# Swapping side chains on a minibinder against a fungal SH3 domain-containing protein

The starting design is a helical minibinder of 73 residues that lies across several loops and strands of its target, an SH3 domain-containing protein from the Hypoxylaceae. The target sequence may be just one domain of that protein.

Target: MSSAHFDPFTTPESESRGSSATGMTTPTHTISSINTMDNSCSCPVQRTELKDTPPFPGQTFAIRERNTGRYITLMEGNLLVLENVGNQGGWHWVCVENKGWLGFRNPVSSTHIGHDTNHKYWAEYKHHLSHESFCARKHPQGGYILLSRQGDALWKMAVDDCGRLVETEKDGTLWDFIRISA

Starting binder: KIREAIRIFENALQAGNREAKSLVDMLKETDDIEENLKDLKQHEKDFEKVADSSPNMKILLELAREAIAVLES

A model of the two together, with the target as the first chain:
């Protein structure tokens, strides 16, 4: 787990950094997880930058459009991609899982992102069923494509010319998941 | 009780916390106290995850706790 700094996501989070070892082990120096990482271990940290982090259930993320820097945001009932996330809410997404499929719930509305029968995404769904089920596919250029279930197929989340989230069979938008509050 | 909880969030909405409208709307959807309490507790858990990242979310966390206390009283 690493660090996010500076505005807005790289707060100096807690500034307490002390690197003490987490849990450390007995015998085998497990390196893995310990020191709290690791401290002075000179091996390269295998953590990706925040932009390459996959979404994981149990964690909370901002979901950022890779090529514009805009964030998926629920504002007054509308699911949009917006540049400014400052003090407002609506841009935090709790990643959850149901039967192997990811879902994204907004803390403000307590509803999940899902699609309707016209290939539009909304954040109106209290449940996490097939239309609110996603997987994330890492893209070779970095970032992730989000795919939602549509019957037996997977369709990609993209942004249309009006800034709305739509489901498409064409190229999907590349998304970055920026973890919030570990 | 539910009206008092609604008032808590309405005051925040008038003070500029636009996210509070979602809680006002939720509490107005039903008069069932147990359902509203369950929903508020889910909000509280989610707000705790993000309160440090946004001042408006920190305010909502405190208001959700106040509203929960009102509905449980």

The binder's helix 3 supplies much of the contact. Its His43, Asp46 and Phe47 gather around target Pro107, with Asp46 also forming a salt bridge to target Arg105, while Val50 and Ser53 meet target His92. From helix 2, Glu19 lies against target Gln88, Gly89 and Val108, and Arg18 and Glu29 pair with target Glu76 and Lys126, respectively. Binder Ser54, Pro55 and Asn56, leading into helix 4, sit beside target Asn87.

All structures and binding changes here are computed predictions, with nothing measured. Each step makes a swap in the parent sequence, meaning the best design so far.

## Step 1: p.Ser53Ala

The binder is altered by p.Ser53Ala, and its predicted grip on the target is greatly loosened. In the parent sequence, Ser53 on helix 3 hydrogen-bonds to target His92. Alanine suits a helix but has no hydroxyl, and the variant cannot be placed on the target with confidence. That suggests this small polar contact helps position the binder. Ser53 stays.

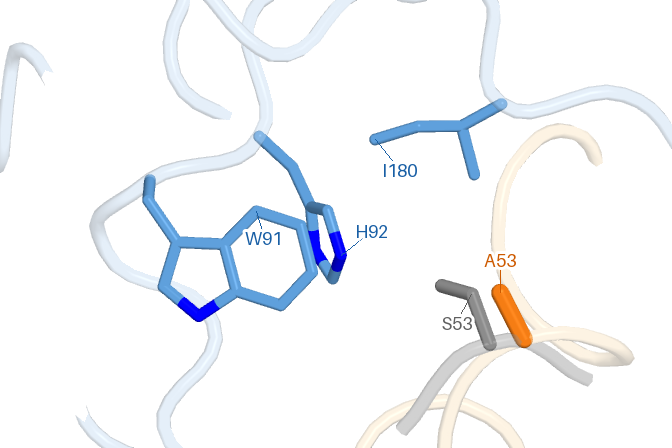
The p.Ser53Ala swap, with the old side chain in gray, the new one in orange, and target Trp91, His92 and Ile180 in blue. Only one of the repeated predictions is pictured each time, with dashes for its possible hydrogen bonds; a bond that most other predictions lack is treated as absent in the text.

## Step 2: p.Glu19Lys

For the p.Glu19Lys variant, the computed affinity declines steeply. Glu19 on helix 2 rests against target Gln88, Gly89 and Val108 and hydrogen-bonds to the Gly89 backbone. With lysine, no reliable binding arrangement emerges. A carboxylate accepts hydrogen bonds whereas lysine's longer, positive side chain donates them, so it probably cannot engage this loop in the same way. The swap is dropped.

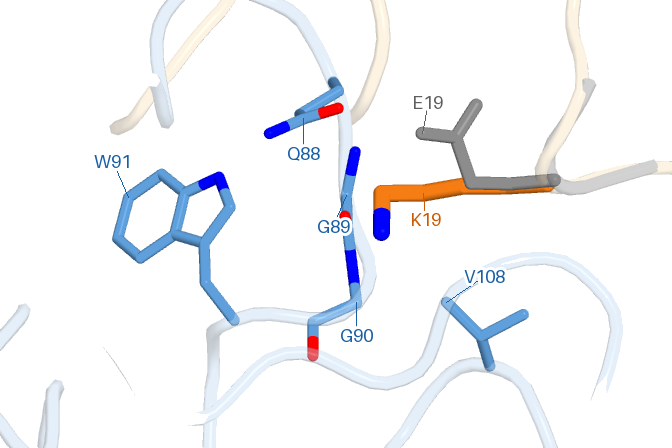
The p.Glu19Lys variant laid onto the earlier design's pose, near target Gln88, Gly89 and Val108.

## Step 3: p.Ser54Thr

Against the target, p.Ser54Thr is predicted to make a better binder. Ser54, in the loop after helix 3, hydrogen-bonds to the backbone of target Asn87. Threonine keeps that bond and also nestles against Asn87, while binder Lys49 gains contact with target Val94. The extra methyl group seems to add packing without sacrificing the hydroxyl. This variant becomes the parent sequence.

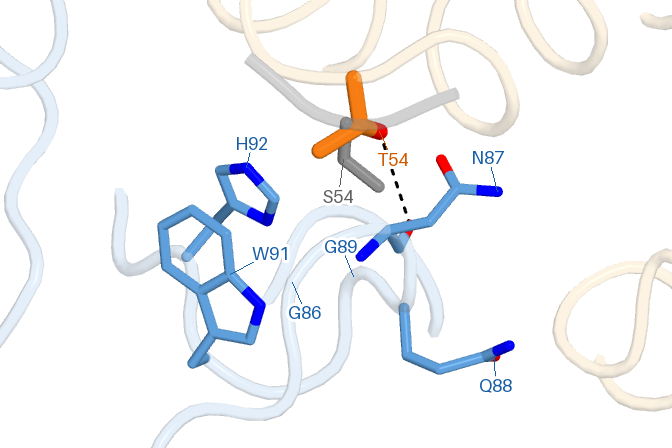
The p.Ser54Thr swap beside target Asn87, Gln88, Trp91 and His92.

## Step 4: p.Glu19Tyr

Once p.Glu19Tyr is made, the binder is expected to grip the target far more loosely than the parent sequence does. The glutamate that bonds to the backbone of target Gly89 gives way to a bulky, neutral ring, and the binder's placement becomes uncertain. The space beside target Gln88 and Val108 may be too tight for tyrosine, or may need a carboxylate. Tyrosine is not kept.

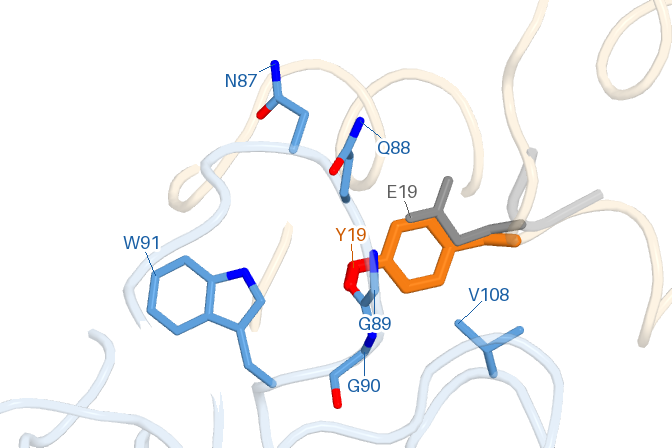
The p.Glu19Tyr swap with target Asn87 through Trp91 and Val108.

## Step 5: p.Asp39Glu

Swapping in p.Asp39Glu leaves a much weaker binder in the prediction. Asp39 on helix 3 only grazes target Lys126, and glutamate keeps its charge while adding a methylene. Even so, the variant has no well-defined position on the target. So faint a contact does not explain so large a loss. The parent sequence keeps Asp39.

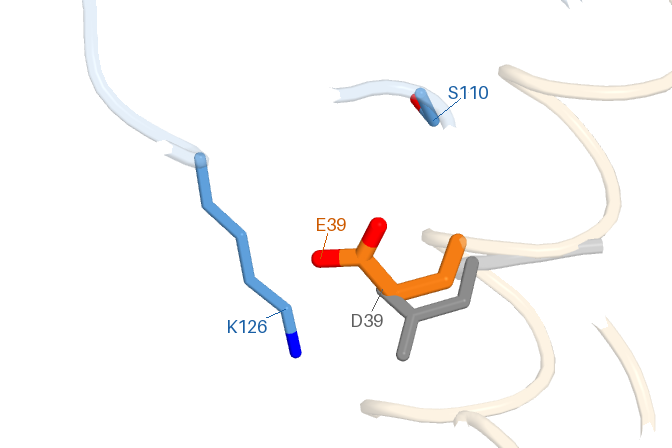
The p.Asp39Glu swap near target Ser110 and Lys126.

## Step 6: p.Phe47Met

Altering the binder by p.Phe47Met sharply loosens its modelled grip. Phe47 on helix 3 presses against target Pro107 and Val108, and with methionine there is no dependable complex to inspect. Both side chains are hydrophobic, but a flat, rigid ring is a good partner for proline, and a flexible chain probably covers this patch less well. Phe47 stays.

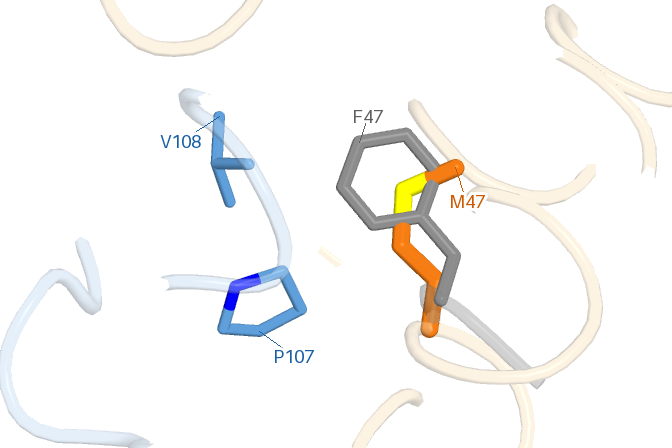
The p.Phe47Met swap with target Pro107 and Val108.

## Step 7: p.His43Lys

For the p.His43Lys variant, predicted affinity falls a long way. His43 on helix 3 hydrogen-bonds to the backbone of target Pro107 and Val108 and lies along Val108, Ser109 and Ser110. The lysine variant finds no convincing seat. Lysine can donate hydrogen bonds too, but it likely lacks the compact shape that lets histidine bond and pack at once. The swap is discarded.

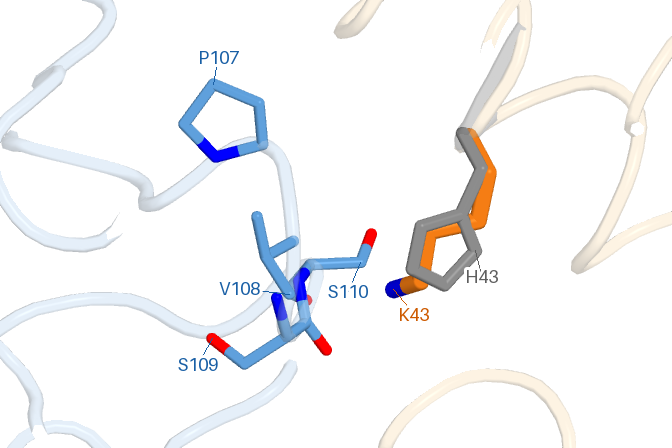
The p.His43Lys variant superimposed on the earlier design's pose, beside target Pro107 through Ser110.

## Step 8: p.His43Leu

Against this target, p.His43Leu makes for a far worse binder, as modelled. Leucine is nearer to histidine in size, but its side chain cannot hydrogen-bond to the backbone of target Pro107 or Val108, and the docking is again unresolved. Together with lysine, this suggests that the site needs both the shape and the polarity of the ring. His43 is retained.

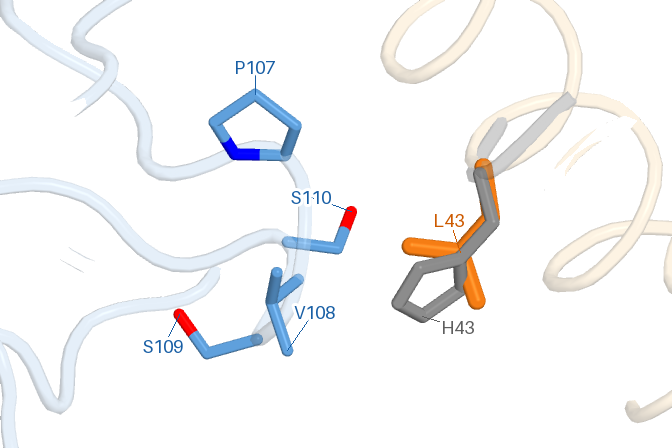
The p.His43Leu variant laid onto the earlier design's pose, with target Pro107 through Ser110.

## Step 9: p.Glu19Asp

Once p.Glu19Asp is made, the binder is predicted to hold the target far more tightly than the parent sequence does. Aspartate keeps the hydrogen bond to the backbone of target Gly89 and the contacts with Gln88 and Val108, losing only the packing against Gly89.

The residue gains no new partner, so the benefit may be geometric. A shorter acid has less flexibility to give up and could let helix 2 settle closer to the loop. That would also fit the poor results for the larger, nonacidic lysine and tyrosine. Asp19 joins Thr54 in the parent sequence.

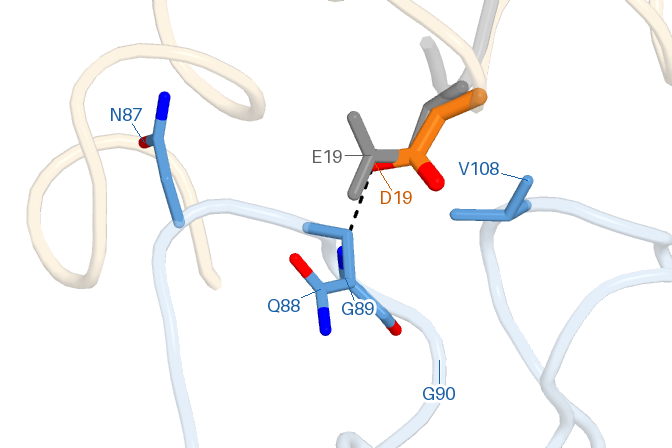
The p.Glu19Asp swap among target Gln88, Gly89, Gly90 and Val108.

## Step 10: p.Asp52His

Swapping in p.Asp52His is expected to give a stronger binder. Asp52 on helix 3 has no consistent contact with the target. Histidine reaches the target's C-terminal end, hydrogen-bonding to the Ser181 backbone and lying against Ser181 and Ala182. The larger ring appears to extend the interface from a previously idle position. His52 is carried forward.

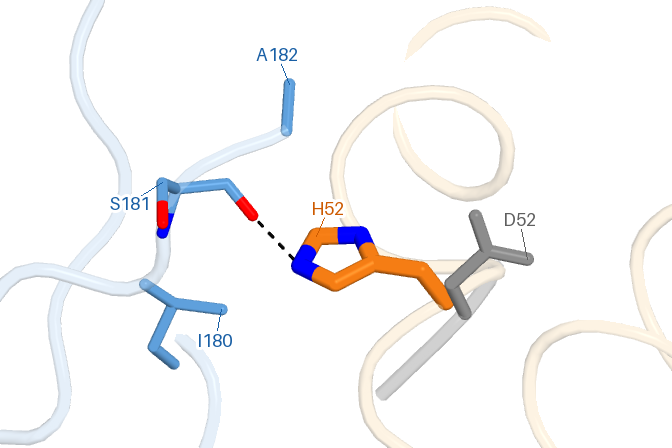
The p.Asp52His swap, with the old binder laid onto the new pose, beside target Ile180, Ser181 and Ala182.

## Step 11: p.Glu35Gln

With p.Glu35Gln, the binder's computed grip stays about as it was. Neither glutamate nor glutamine at this helix 3 position makes lasting contact with the target, so the charge here probably matters little to the interface. With no clear gain, the parent sequence keeps Glu35.

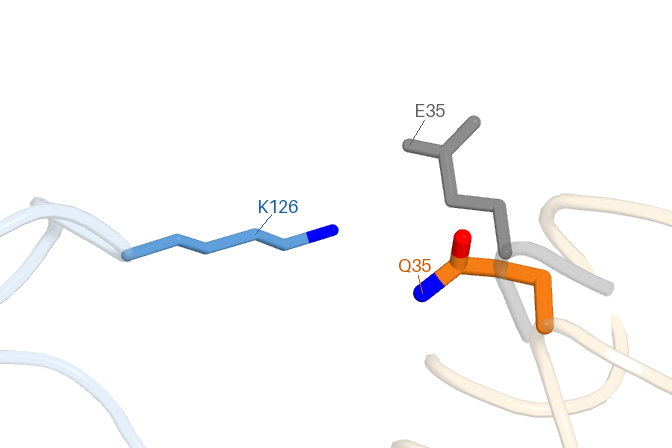
The p.Glu35Gln swap shown with target Lys126.

## Step 12: p.Phe47Tyr

For the p.Phe47Tyr variant, modelled affinity drops sharply. Tyrosine still rests on target Pro107, but trades phenylalanine's packing against Val108 for a hydrogen bond to that residue's backbone.

Other contacts shift as well. Binder Gly16 and Arg18 lose their backbone bonds to target Gln88, and His43 switches its bond from target Pro107 to Val108. Binder Ser22 gains a bond to Val108, and Lys21 meets target Glu76. The added hydroxyl seems to nudge the binder into a poorer fit that the new contacts cannot offset. The swap is dropped.

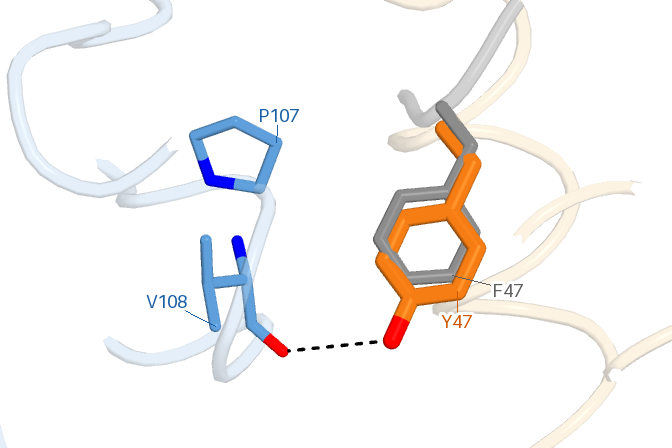
The p.Phe47Tyr swap beside target Pro107 and Val108.

## Step 13: p.Met57Thr

The p.Met57Thr swap makes for a much worse predicted binder. Met57 on helix 4 spans target His92 and Val108, whereas threonine only brushes His92. Binder Asn56 gains a hydrogen bond to the backbone of target Asn87, which does not make up the difference. A short, branched side chain probably leaves a gap where methionine's long nonpolar chain fits. Met57 stays.

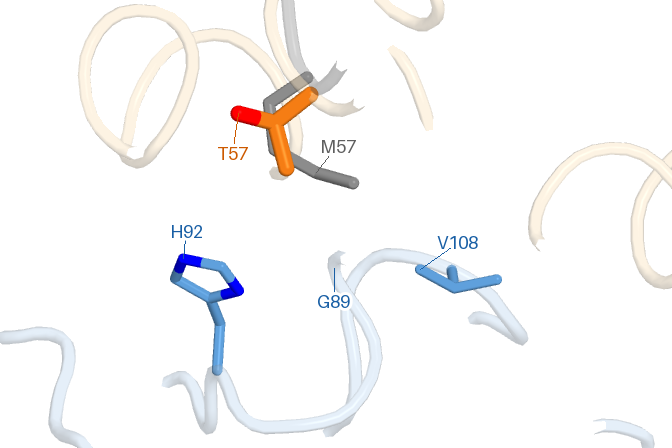
The p.Met57Thr swap with target Gly89, His92 and Val108.

## Step 14: p.Lys49Phe

Once p.Lys49Phe is made, the modelled grip is looser than that of the parent sequence. Lys49 on helix 3 leans on target Val94, although it also sits near the like charge of target Arg105. Phenylalanine removes that possible repulsion but loses Val94, making only glancing contact with target Thr60, Ser181 and Ala182. The packing of lysine's flexible stem may be worth more than its charge costs. Lys49 is retained.

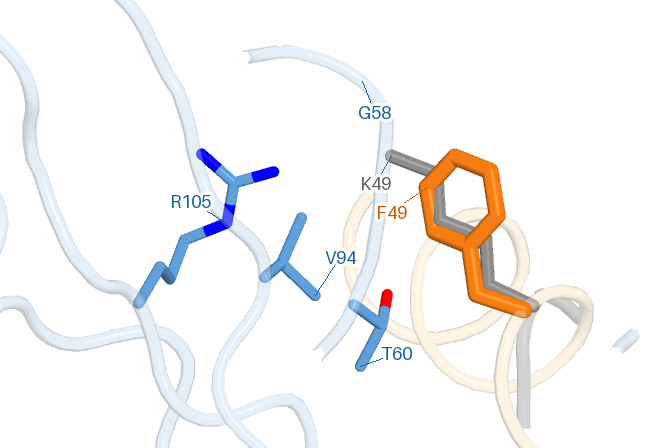
The p.Lys49Phe swap near target Thr60, Val94 and Arg105.

## Step 15: p.Phe47His

Swapping in p.Phe47His leaves a binder computed to be far weaker. Histidine hydrogen-bonds to the backbone of target Pro107 but gives up the packing against Pro107 and Val108. As with tyrosine, binder Gly16 and Arg18 lose their bonds to target Gln88, and His43 loses its bond to Pro107.

New contacts from binder Lys21, His43 and Asp46 to target Glu76, Ser109 and Ser110, respectively, do not compensate. The patch seems to need a ring that is also nonpolar. Phe47 stays.

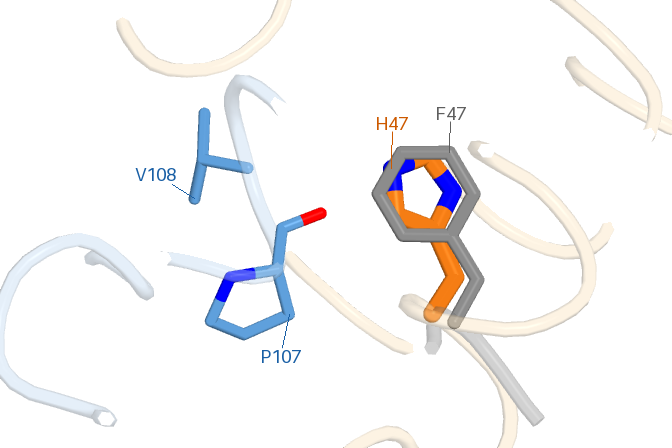
The p.Phe47His swap next to target Pro107 and Val108.

## Step 16: p.Asp46Glu

The binder is altered by p.Asp46Glu, which greatly loosens its expected grip. Asp46 on helix 3 pairs with target Arg105 while fitting against Val94 and Pro107. Glutamate keeps the salt bridge and the Pro107 contact but leaves Val94.

Nearby, binder Phe47 comes off target Pro107, and His43 stops packing along Ser109 and Ser110. His43 does gain a bond to Ser110, and binder Val50 reaches target Ile180. The longer acid likely preserves its salt bridge at the expense of its neighbours' fit. The swap is discarded.

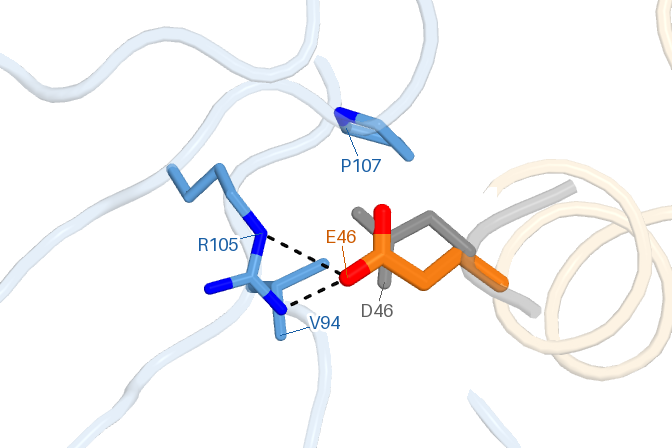
The p.Asp46Glu swap among target Val94, Arg105 and Pro107.

## Step 17: p.Glu29Lys

For the p.Glu29Lys variant, predicted affinity holds roughly steady. The salt bridge from Glu29 on helix 2 to target Lys126 disappears, and the new lysine finds no regular partner. Elsewhere, binder Asp19 picks up contact with target Gly89. Salt bridges exposed to water often contribute little, which may be the case here. The parent sequence keeps Glu29.

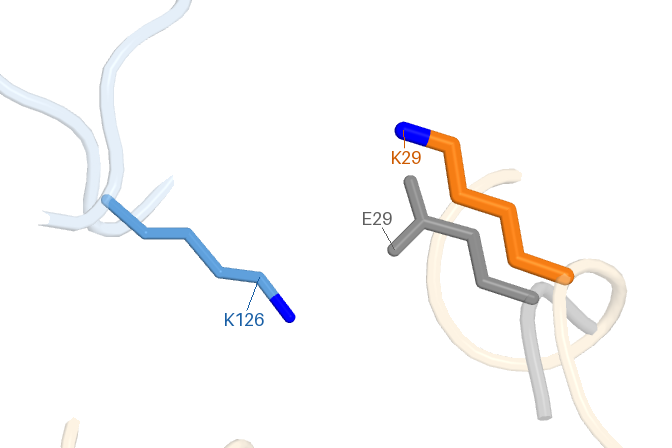
The p.Glu29Lys swap shown with target Lys126.

## Step 18: p.Phe47Arg

Against the target, p.Phe47Arg is predicted to make a far worse binder. The ring covering target Pro107 and Val108 becomes a long, charged side chain, and no trustworthy bound arrangement results. Burying a charge against this nonpolar patch is probably costly. Arginine is not kept.

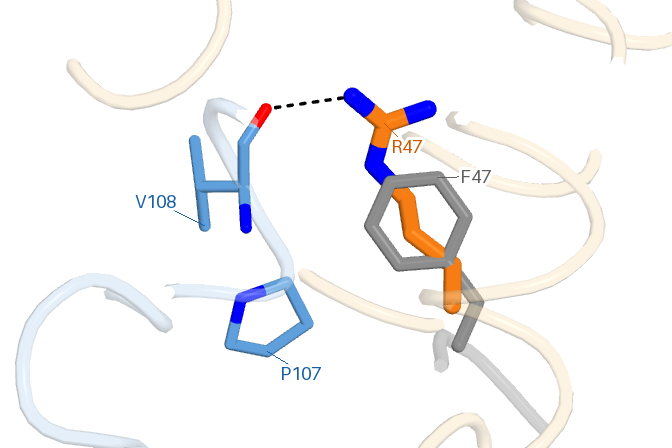
The p.Phe47Arg swap with target Pro107 and Val108.

## The resulting design and what the target wants

The best design overall is p.Glu19Asp + p.Asp52His + p.Ser54Thr. It is predicted to bind far better than the starting design, and its interface is modelled with confidence.

Final binder: KIREAIRIFENALQAGNRDAKSLVDMLKETDDIEENLKDLKQHEKDFEKVAHSTPNMKILLELAREAIAVLES

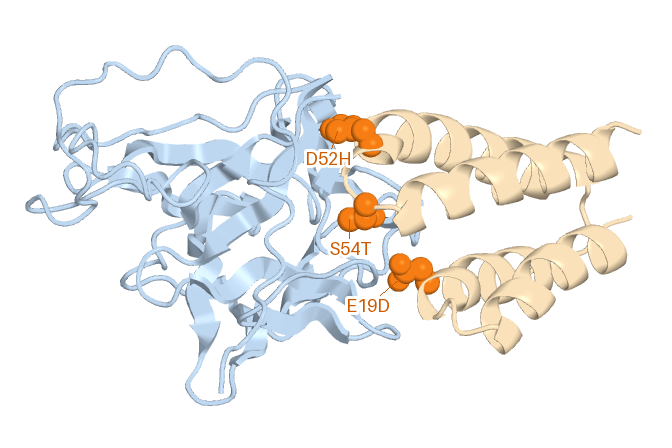
The whole final complex, with the target in pale blue, the binder in pale orange, and the side chains changed by p.Glu19Asp + p.Asp52His + p.Ser54Thr as orange spheres.

The predictions favor a closely fitted core around target Pro107 and Val108. On the binder, that means a nonpolar aromatic ring at Phe47, a compact hydrogen-bonding ring at His43, a short acid at Asp46 facing target Arg105, and a long hydrophobic side chain at Met57 reaching across to target His92.

Around that core, they favor polar side chains that both bond and pack. Binder Asp19 engages the backbone of target Gly89, Thr54 that of Asn87, and His52 that of Ser181, while the Ser53 hydroxyl bonds to target His92. Binder Lys49 is preferred over phenylalanine beside target Val94, and the charge changes tried at binder positions 29 and 35 make little difference.

The predictions argue against bulk or positive charge at binder position 19, polar or flexible replacements for Phe47, lysine or leucine for His43, and trimming Ser53 or Met57. They also warn against treating the acids as interchangeable: at binder positions 19, 39 and 46, aspartate gives far better predicted binding than glutamate.